Nanobody substitutions at a helical surface of LAMTOR2

The surface covered by this nanobody lay on the Ragulator complex protein LAMTOR2 homolog from Caenorhabditis elegans. It was formed mainly by helical stretches near the two ends of the chain, and it mixed nonpolar side chains with polar and charged ones. All structures and binding outcomes described here were calculated, and none was measured.

Target sequence: MLKQKALVDVLGQVNTSGVDGSWLFNKEGLLLAYVGSEQKAVASNVSSALIASVWAALERRANDLKETILVLENGVIGCTLVARTMLLAVKADKSADLGMVRAKLHTLAAYLEQPILSISHDLG

Starting nanobody: EVQLVESGGGLVQPGRSLTLSCAASGFTISDNAMGWYRQAPGKQRELVAAINEYQPYYADSVKGRFTISRDNAKNSIYLQMNSLRPEDTALYYCALSRDFIAVMLGEGDVYWGQGTQVTVSS

Backbone model:
């Protein structure tokens, strides 16, 4: 069973090589966990609510939305679906390789699939 | 010097079981993430299973059939492979890194073993 501390630790493991923020949140934008620089998130005006709003808008126009990339002045945000109910997002600065950002996003999402399906069973 | 030595491979019939071992030296595995990869002839190396201090990861193709485990006292990890199929035929590699995501990606600061051959054939 994946506990809150374990979730935060695992999210933090992608925050290397230009990736500086990781969010796990529901489709309404309610944050489950965040690891990263709050100053950089505020400076970029990025929140889980904003990302969820963008996802919702795109999902209405797409069949089976799997991933989106948001291009910012100072970097990118990758976002993908986990366990059909949660969104996972990572933020990277403009020095980061986009292929690596997408690989980290996909890899972390694959890891979190089972733990997220199980999370409602934990008493933390 | 870090060394990873895989063992336990062999030729087995479909439906049988096999246990792979990976012994590490030069590092204490309790401070590291580890995993098993496999590579079939003409294919890319693919992640089979990975283990950290929380929950292990399994590729969809092996879920329910394979189990990764760790024994810190023996400085080793294991892969229990049940219900083996011809598609499981491959050279199996052990991977180690301080970075679990590096193990999951198979890139970055990762140490690799030389591999042990598993062949599933009637």
């Amino acid at each position: 069973m994946l506990k809150q501390k374990a979730l935060v630790d695992v999210l933090g493991q992608v925050n290397t090589s230009g990736v500086d923020g990781s969010w796990l949140f529901n489709k309404e934008g309610l944050l489950l966990a965040y690891v990263g620089s709050e100053q950089k998130a505020v400076a970029s005006n990025v929140s889980s609510a904003l990302i969820a709003s963008v996802w919702a808008a795109l999902e209405r126009r797409a069949n089976d939305l799997k991933e989106t990339i948001l291009v910012l002045e100072n970097g990118v945000i990758g976002c993908t679906l986990v366990a059909r109910t949660m969104l996972l997002a990572v933020k990277a600065d403009k020095s980061a390789d986009l292929g690596m950002v997408r690989a980290k996003l996909h890899t972390l999402a694959a890891y979190l699939e089972q733990p997220i399906l199980s999370i409602s069973h934990d008493l933390g | 010097e870090v060394q990873l030595v895989e063992s336990g491979g062999g030729l087995v019939q479909p439906g049988r079981s096999l246990t792979l071992s990976c012994a590490a030296s030069g590092f204490t595995i309790s401070d590291n993430a580890m995993g098993w990869y496999r590579q079939a002839p003409g294919k890319q190396r693919e992640l089979v299973a990975a283990i950290n201090e929380y929950q292990p990861y399994y590729a969809d193709s092996v879920k329910g059939r394979f189990t990764i485990s760790r024994d810190n006292a023996k400085n080793s990890i294991y892969l229990q492979m049940n219900s083996l199929r011809p598609e499981d035929t491959a050279l199996y590699y052990c991977a180690l890194s301080r970075d679990f995501i590096a193990v999951m990606l198979g890139e970055g600061d990762v140490y690799w073993g030389q591999g042990t051959q598993v062949t599933v054939s009637s």

Numbering runs sequentially along each chain and follows no antibody scheme. In the starting binder's CDR2, Y54 lay against target A6, D9 and V10, while N52, Q55 and Y57 gathered around target Y111. In CDR3, F100 also met target Y111, I101 touched target Q13 and V14, and M104 and L105 covered target T107. Every substitution was made in the binder, on the best design so far, called the template.

The first design, N52->D/R98->K, was predicted to diminish binding. In the template, N52 of CDR2 hydrogen bonded to target Y111, whereas R98 of CDR3 had no consistent partner. The variant could not be placed reliably on the target. Exchanging a neutral amide for a charge beside Y111 may have been unfavorable, but the two substitutions were not tested separately.

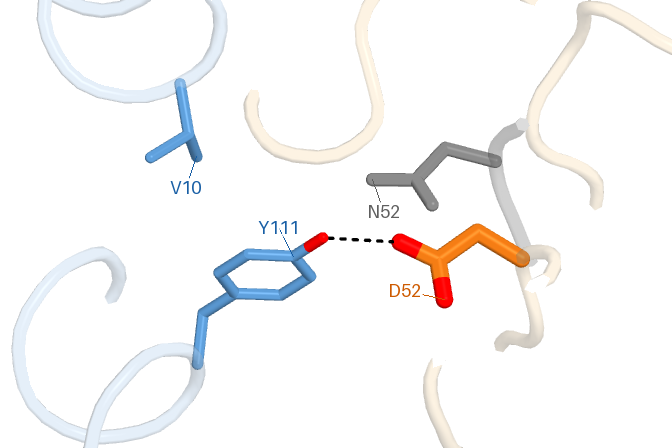
N52->D is shown near target V10 and Y111, with the old side chain in gray, the new one in orange and target residues in blue. These views use one predicted model apiece and draw its polar contacts as dashes; a bond that most other predictions lack is treated as absent in the text.

Y54->L, in CDR2, was far inferior by the score. The tyrosine had rested on target A6, D9 and V10 and hydrogen bonded to D9, and with leucine no dependable binding arrangement emerged. Leucine is hydrophobic but has neither a flat ring nor a hydroxyl, so this partly polar site probably needed more than a greasy side chain.

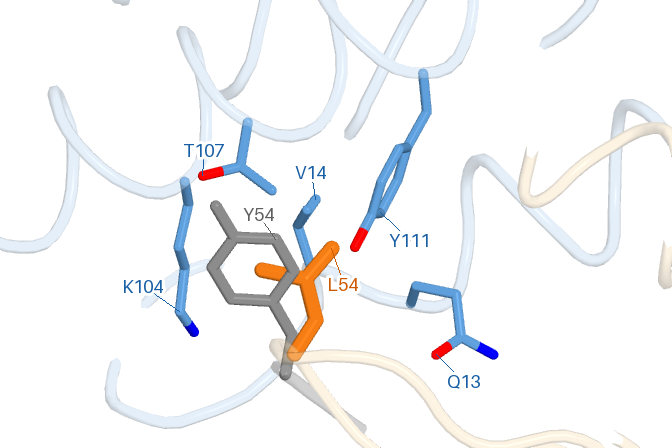
Y54->L is shown with target Q13, V14, T107 and Y111, the old binder overlaid on the new pose.

The CDR3 pair R98->D/F100->I was predicted to boost binding greatly, and it became the template. Position 98 had no lasting target contact before or after, and I100 leaned on target Y111 as the phenylalanine had. The gains appeared in their neighbors: binder D99 now met target Q13, and binder I101 reached target T107 and L108. The smaller branched side chain, the charge reversal or both may have let the loop settle more closely.

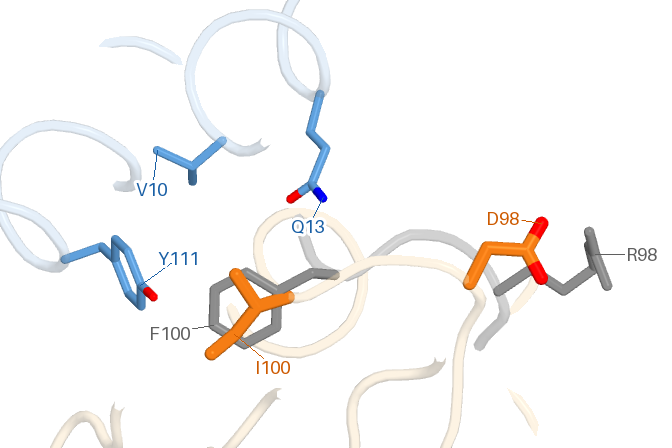
R98->D/F100->I is shown with target V10, Q13 and Y111.

With N52->F, the design was inferior by the score. The asparagine's hydrogen bond to target Y111 gave way to a backbone one, and the new ring lay against target D9 and Q13. Binder E53 gained a salt bridge to target K5, but binder Y54 lost its hold on target A6 and D9. The bulky ring seems to have made its contacts at the expense of a more useful neighbor.

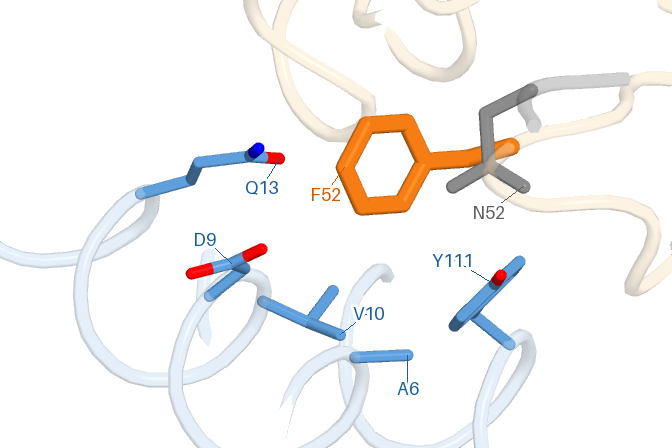
N52->F is shown with target A6, D9, Q13 and Y111.

Y57->F/M104->G was predicted to diminish binding sharply. Y57 in CDR2 had covered target A110 and Y111, and M104 in CDR3 had covered target T107 and Y111. The new complex was too uncertain to interpret. Glycine removes a whole packing side chain and loosens the backbone, which makes it a plausible cause, although the missing tyrosine hydroxyl could also have mattered.

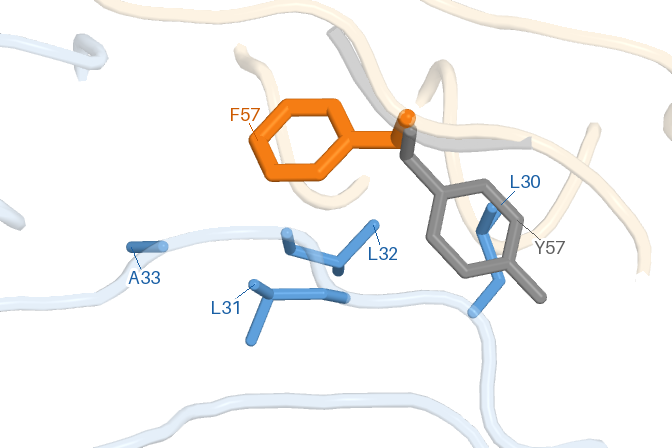
Y57->F is shown with target L30, L31, L32 and A33, the old binder overlaid on the new pose.

In CDR2, Q55->K came out far inferior by the score. The glutamine had hydrogen bonded to target Y111 and lain against Y111 and P115, while the lysine variant had no trustworthy placement. A positive charge may have been hard to accommodate beside these largely nonpolar rings.

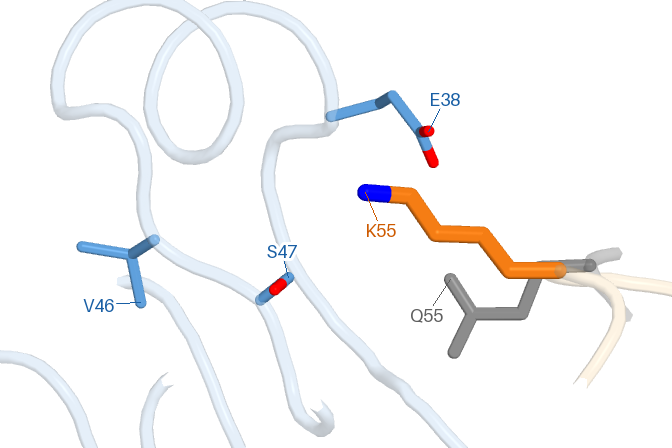
Q55->K is shown with target E38, V46 and S47, the old binder overlaid on the new pose.

Q55->S was predicted to boost binding slightly and was carried forward. Serine gave up the glutamine's packing against target Y111 and P115, leaving a backbone hydrogen bond to Y111. That packing was apparently dispensable, and a short neutral side chain may have cost less to hold in place.

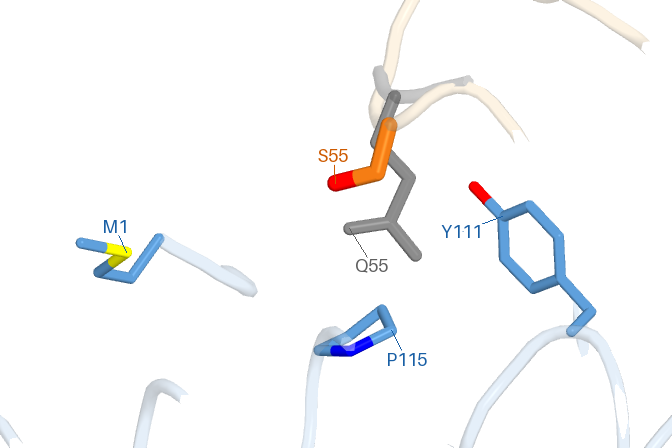
Q55->S is shown with target M1, Y111 and P115.

A102->D, in CDR3, left predicted binding about the same, so the template kept alanine. Neither residue engaged the target consistently. Binder I100 and I101 gained backbone hydrogen bonds to target Q13, while binder L105 lost touch with target K104 and binder E53 approached the similarly charged target D9. The aspartate was probably tolerated because it lay outside the contact surface.

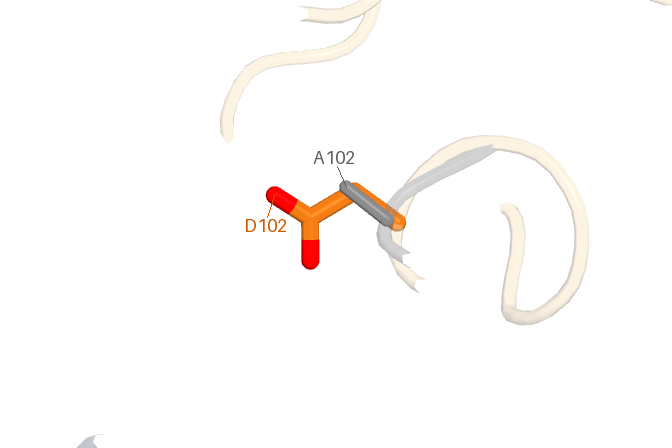
A102->D is shown with no target residue close enough to be drawn.

The CDR3 substitution I100->M was inferior by the score. Both side chains rested on target Y111, and the methionine added a backbone hydrogen bond to target Q13. However, binder Y54, I101 and L105 lost packing against target D9, V10 and K104, respectively. Flexible methionine may have supported the surrounding interface less well than the more constrained isoleucine.

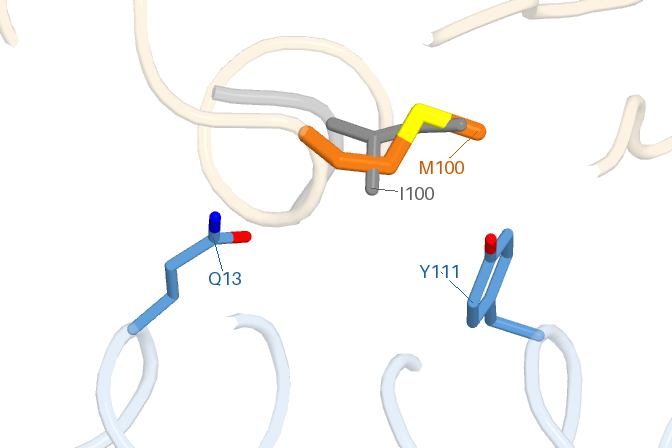
I100->M is shown with target Q13 and Y111.

S55->W was roughly level with the template by the score and was not kept. Tryptophan retained the backbone hydrogen bond to target Y111, added a bond to that residue's backbone, and spread over target L2, V10, Y111, L112 and P115. Meanwhile, binder Y54 lost its hydrogen bond to target K5, and binder D99 left target Q13. Such losses may have offset the larger footprint.

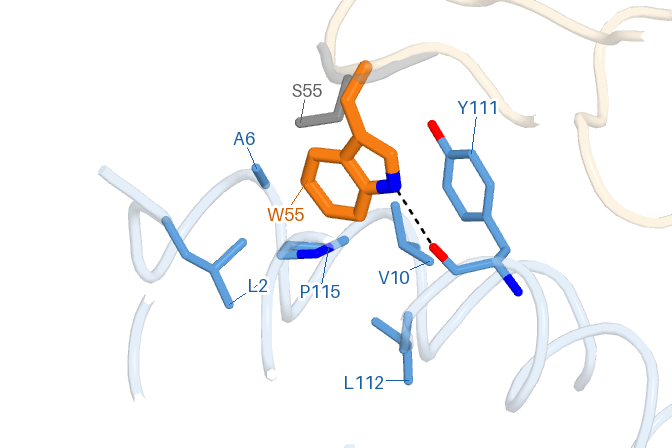
S55->W is shown with target L2, V10, Y111, L112 and P115.

For S55->F, predicted binding was essentially unchanged, and serine stayed. The ring reached target M1, L2, Y111 and P115 with the backbone hydrogen bond intact, but binder I101 lost packing against target V10 and Q13. Position 55 evidently had room for an aromatic ring, though filling that room brought no net benefit.

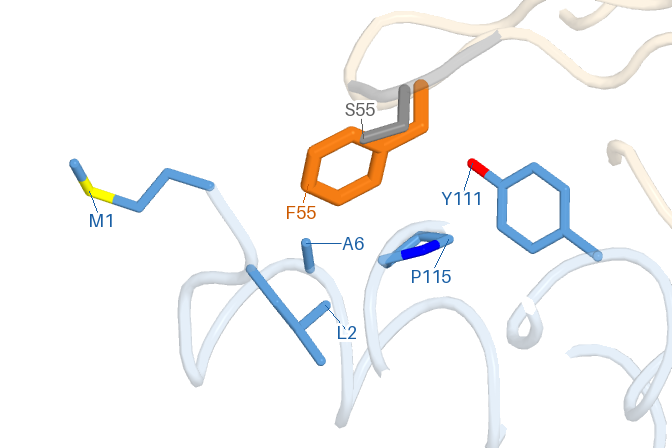
S55->F is shown with target M1, L2, Y111 and P115.

I101->Y, in CDR3, was predicted to diminish binding severely. The isoleucine had bridged both helical stretches, touching target V10, Q13 and V14 on one side and T107 and L108 on the other. With tyrosine, the binder's position became uncertain. A long, rigid ring with a polar tip probably fitted poorly in a space suited to a compact aliphatic group.

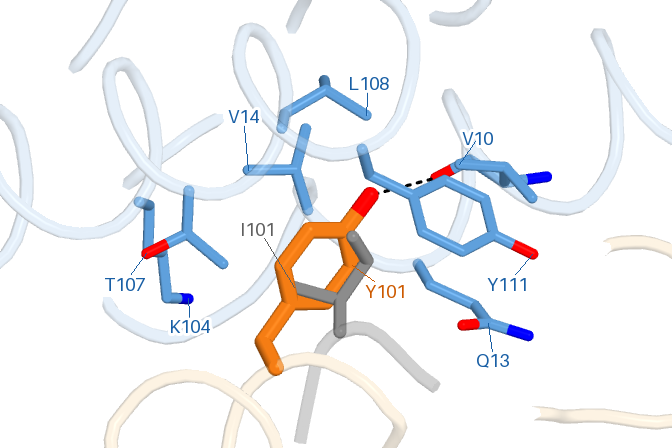
I101->Y is shown with target V10, Q13, V14, T107 and L108.

I101->R was also far inferior by the score, and it gave no reliable model of the complex. Occupying the isoleucine's place would have meant putting a long, charged side chain among target V10, V14 and L108. Both replacements were therefore consistent with a snug hydrophobic site.

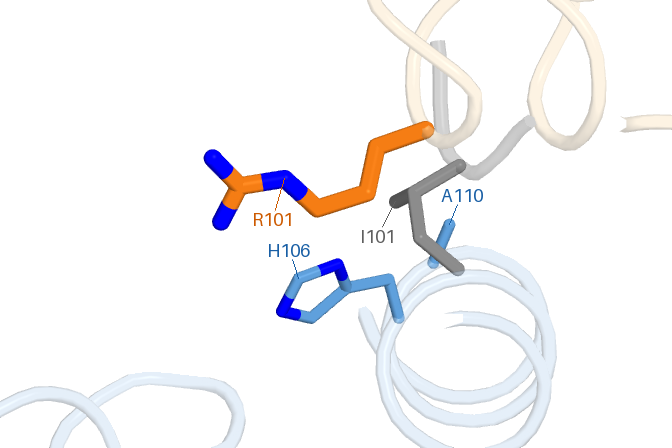
I101->R is shown with target H106 and A110, the old binder overlaid on the new pose.

D99->N, in CDR3, was slightly superior by the score and entered the template. Aspartate had simply rested against target Q13, whereas asparagine also hydrogen bonded to its backbone. An amide can donate a hydrogen bond to a backbone carbonyl, which a carboxylate cannot, and this may explain the small gain. Binder I100 picked up a backbone hydrogen bond to target Q13 as well.

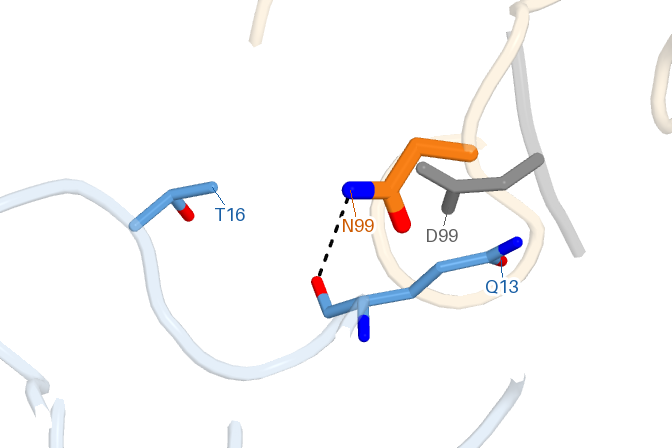
D99->N is shown with target Q13 and T16.

N99->L was predicted to diminish binding by a wide margin. The asparagine had both touched and hydrogen bonded to target Q13, and the leucine variant could not be positioned with confidence. Since aspartate had done nearly as well without that bond, the likelier problem was a bulkier, nonpolar group at a position suited to small polar ones.

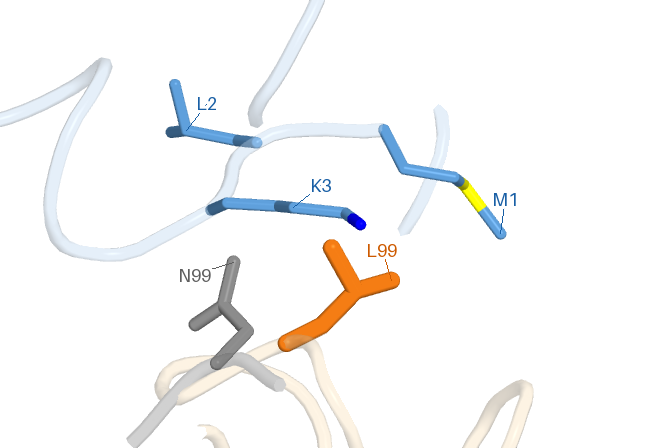
N99->L is shown with target M1, L2 and K3, the old binder overlaid on the new pose.

Back in CDR2, Y54->K was far inferior by the score. In this template, tyrosine hydrogen bonded to target K5 and D9 and lay across A6, D9 and V10. Lysine made none of those contacts and only grazed target Y111, while binder I101 lost contact with target V14. A salt bridge to target D9 might have seemed possible, but none formed. As with leucine, the result suggested a need for tyrosine's ring, its hydroxyl or both.

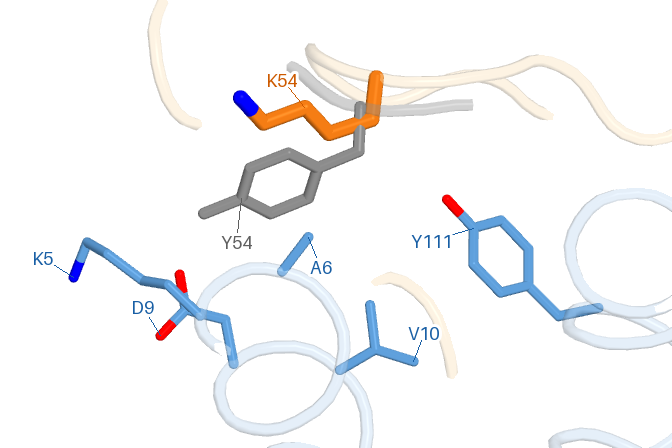
Y54->K is shown with target K5, A6, D9, V10 and Y111.

L105->T, in CDR3, made little difference to predicted binding and was not retained. Leucine had touched target A103 and T107, and threonine kept only T107. Binder E53 gained a salt bridge to target K5 but also came near the negative charge of target D9. A smaller side chain seemed adequate at 105, perhaps because it still reached T107.

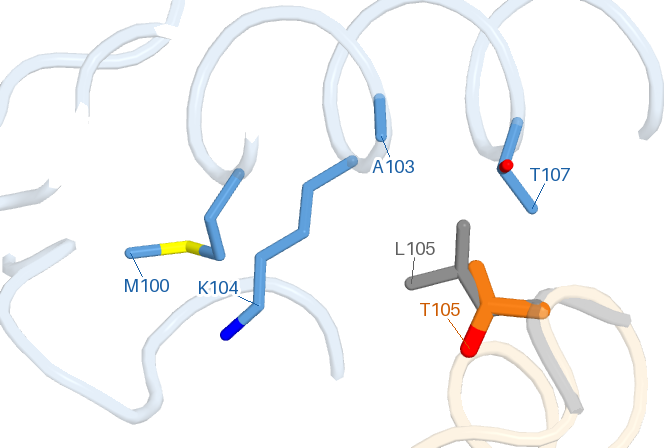
L105->T is shown with target M100, A103, K104 and T107.

N99->D/L105->G was predicted to diminish binding greatly. Position 99 lost its hydrogen bond to the backbone of target Q13, G105 scarcely reached target T107, and binder M104 lost its packing there too. Aspartate and asparagine at 99 had differed only slightly before, so most of the drop probably came from glycine, which left this end of the loop with little to rest on the helix.

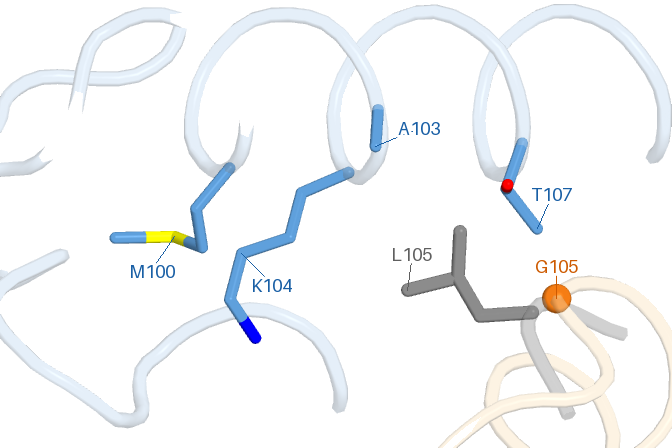
L105->G is shown with target M100, A103, K104 and T107.

The best design overall carried Q55->S/R98->D/D99->N/F100->I. It was far superior to the starting nanobody by the score, and its interface was predicted with confidence.

Final nanobody: EVQLVESGGGLVQPGRSLTLSCAASGFTISDNAMGWYRQAPGKQRELVAAINEYSPYYADSVKGRFTISRDNAKNSIYLQMNSLRPEDTALYYCALSDNIIAVMLGEGDVYWGQGTQVTVSS

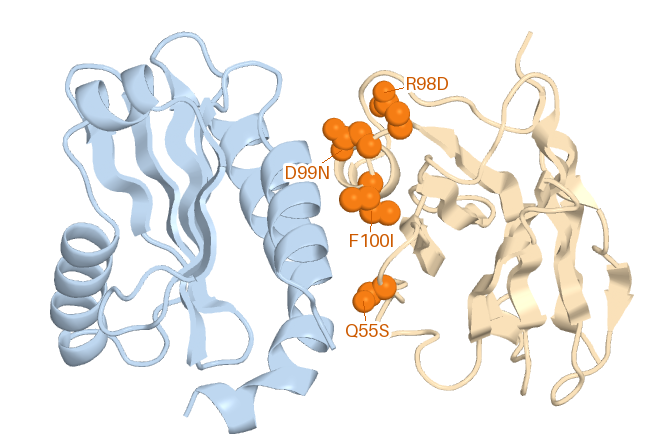
The whole final complex is shown with the target in pale blue, the binder in pale orange and the side chains that differ from the start as orange spheres.

Taken together, the predictions favored a binder that spanned both helical stretches and surrounded target Y111. The clearest preferences were for tyrosine at binder position 54, combining packing with hydrogen bonds to target K5 and D9, and for compact, hydrophobic isoleucine at 101, between target V14 and L108. Small polar residues suited 52 and 99, with asparagine preferred at both. Isoleucine did best at 100, although its large gain came together with aspartate at 98. Binder Y57 and M104 flanked target Y111 and were best left alone, at least as a pair, while either leucine or threonine at 105 maintained contact with target T107.

The predictions allowed more freedom at binder position 102, and at 55, where neutral residues from serine to tryptophan were tolerated. They disfavored lysine at 54 or 55, leucine at 54 or 99, phenylalanine at 52, methionine at 100, large or charged residues at 101, and probably glycine where CDR3 lay over target T107.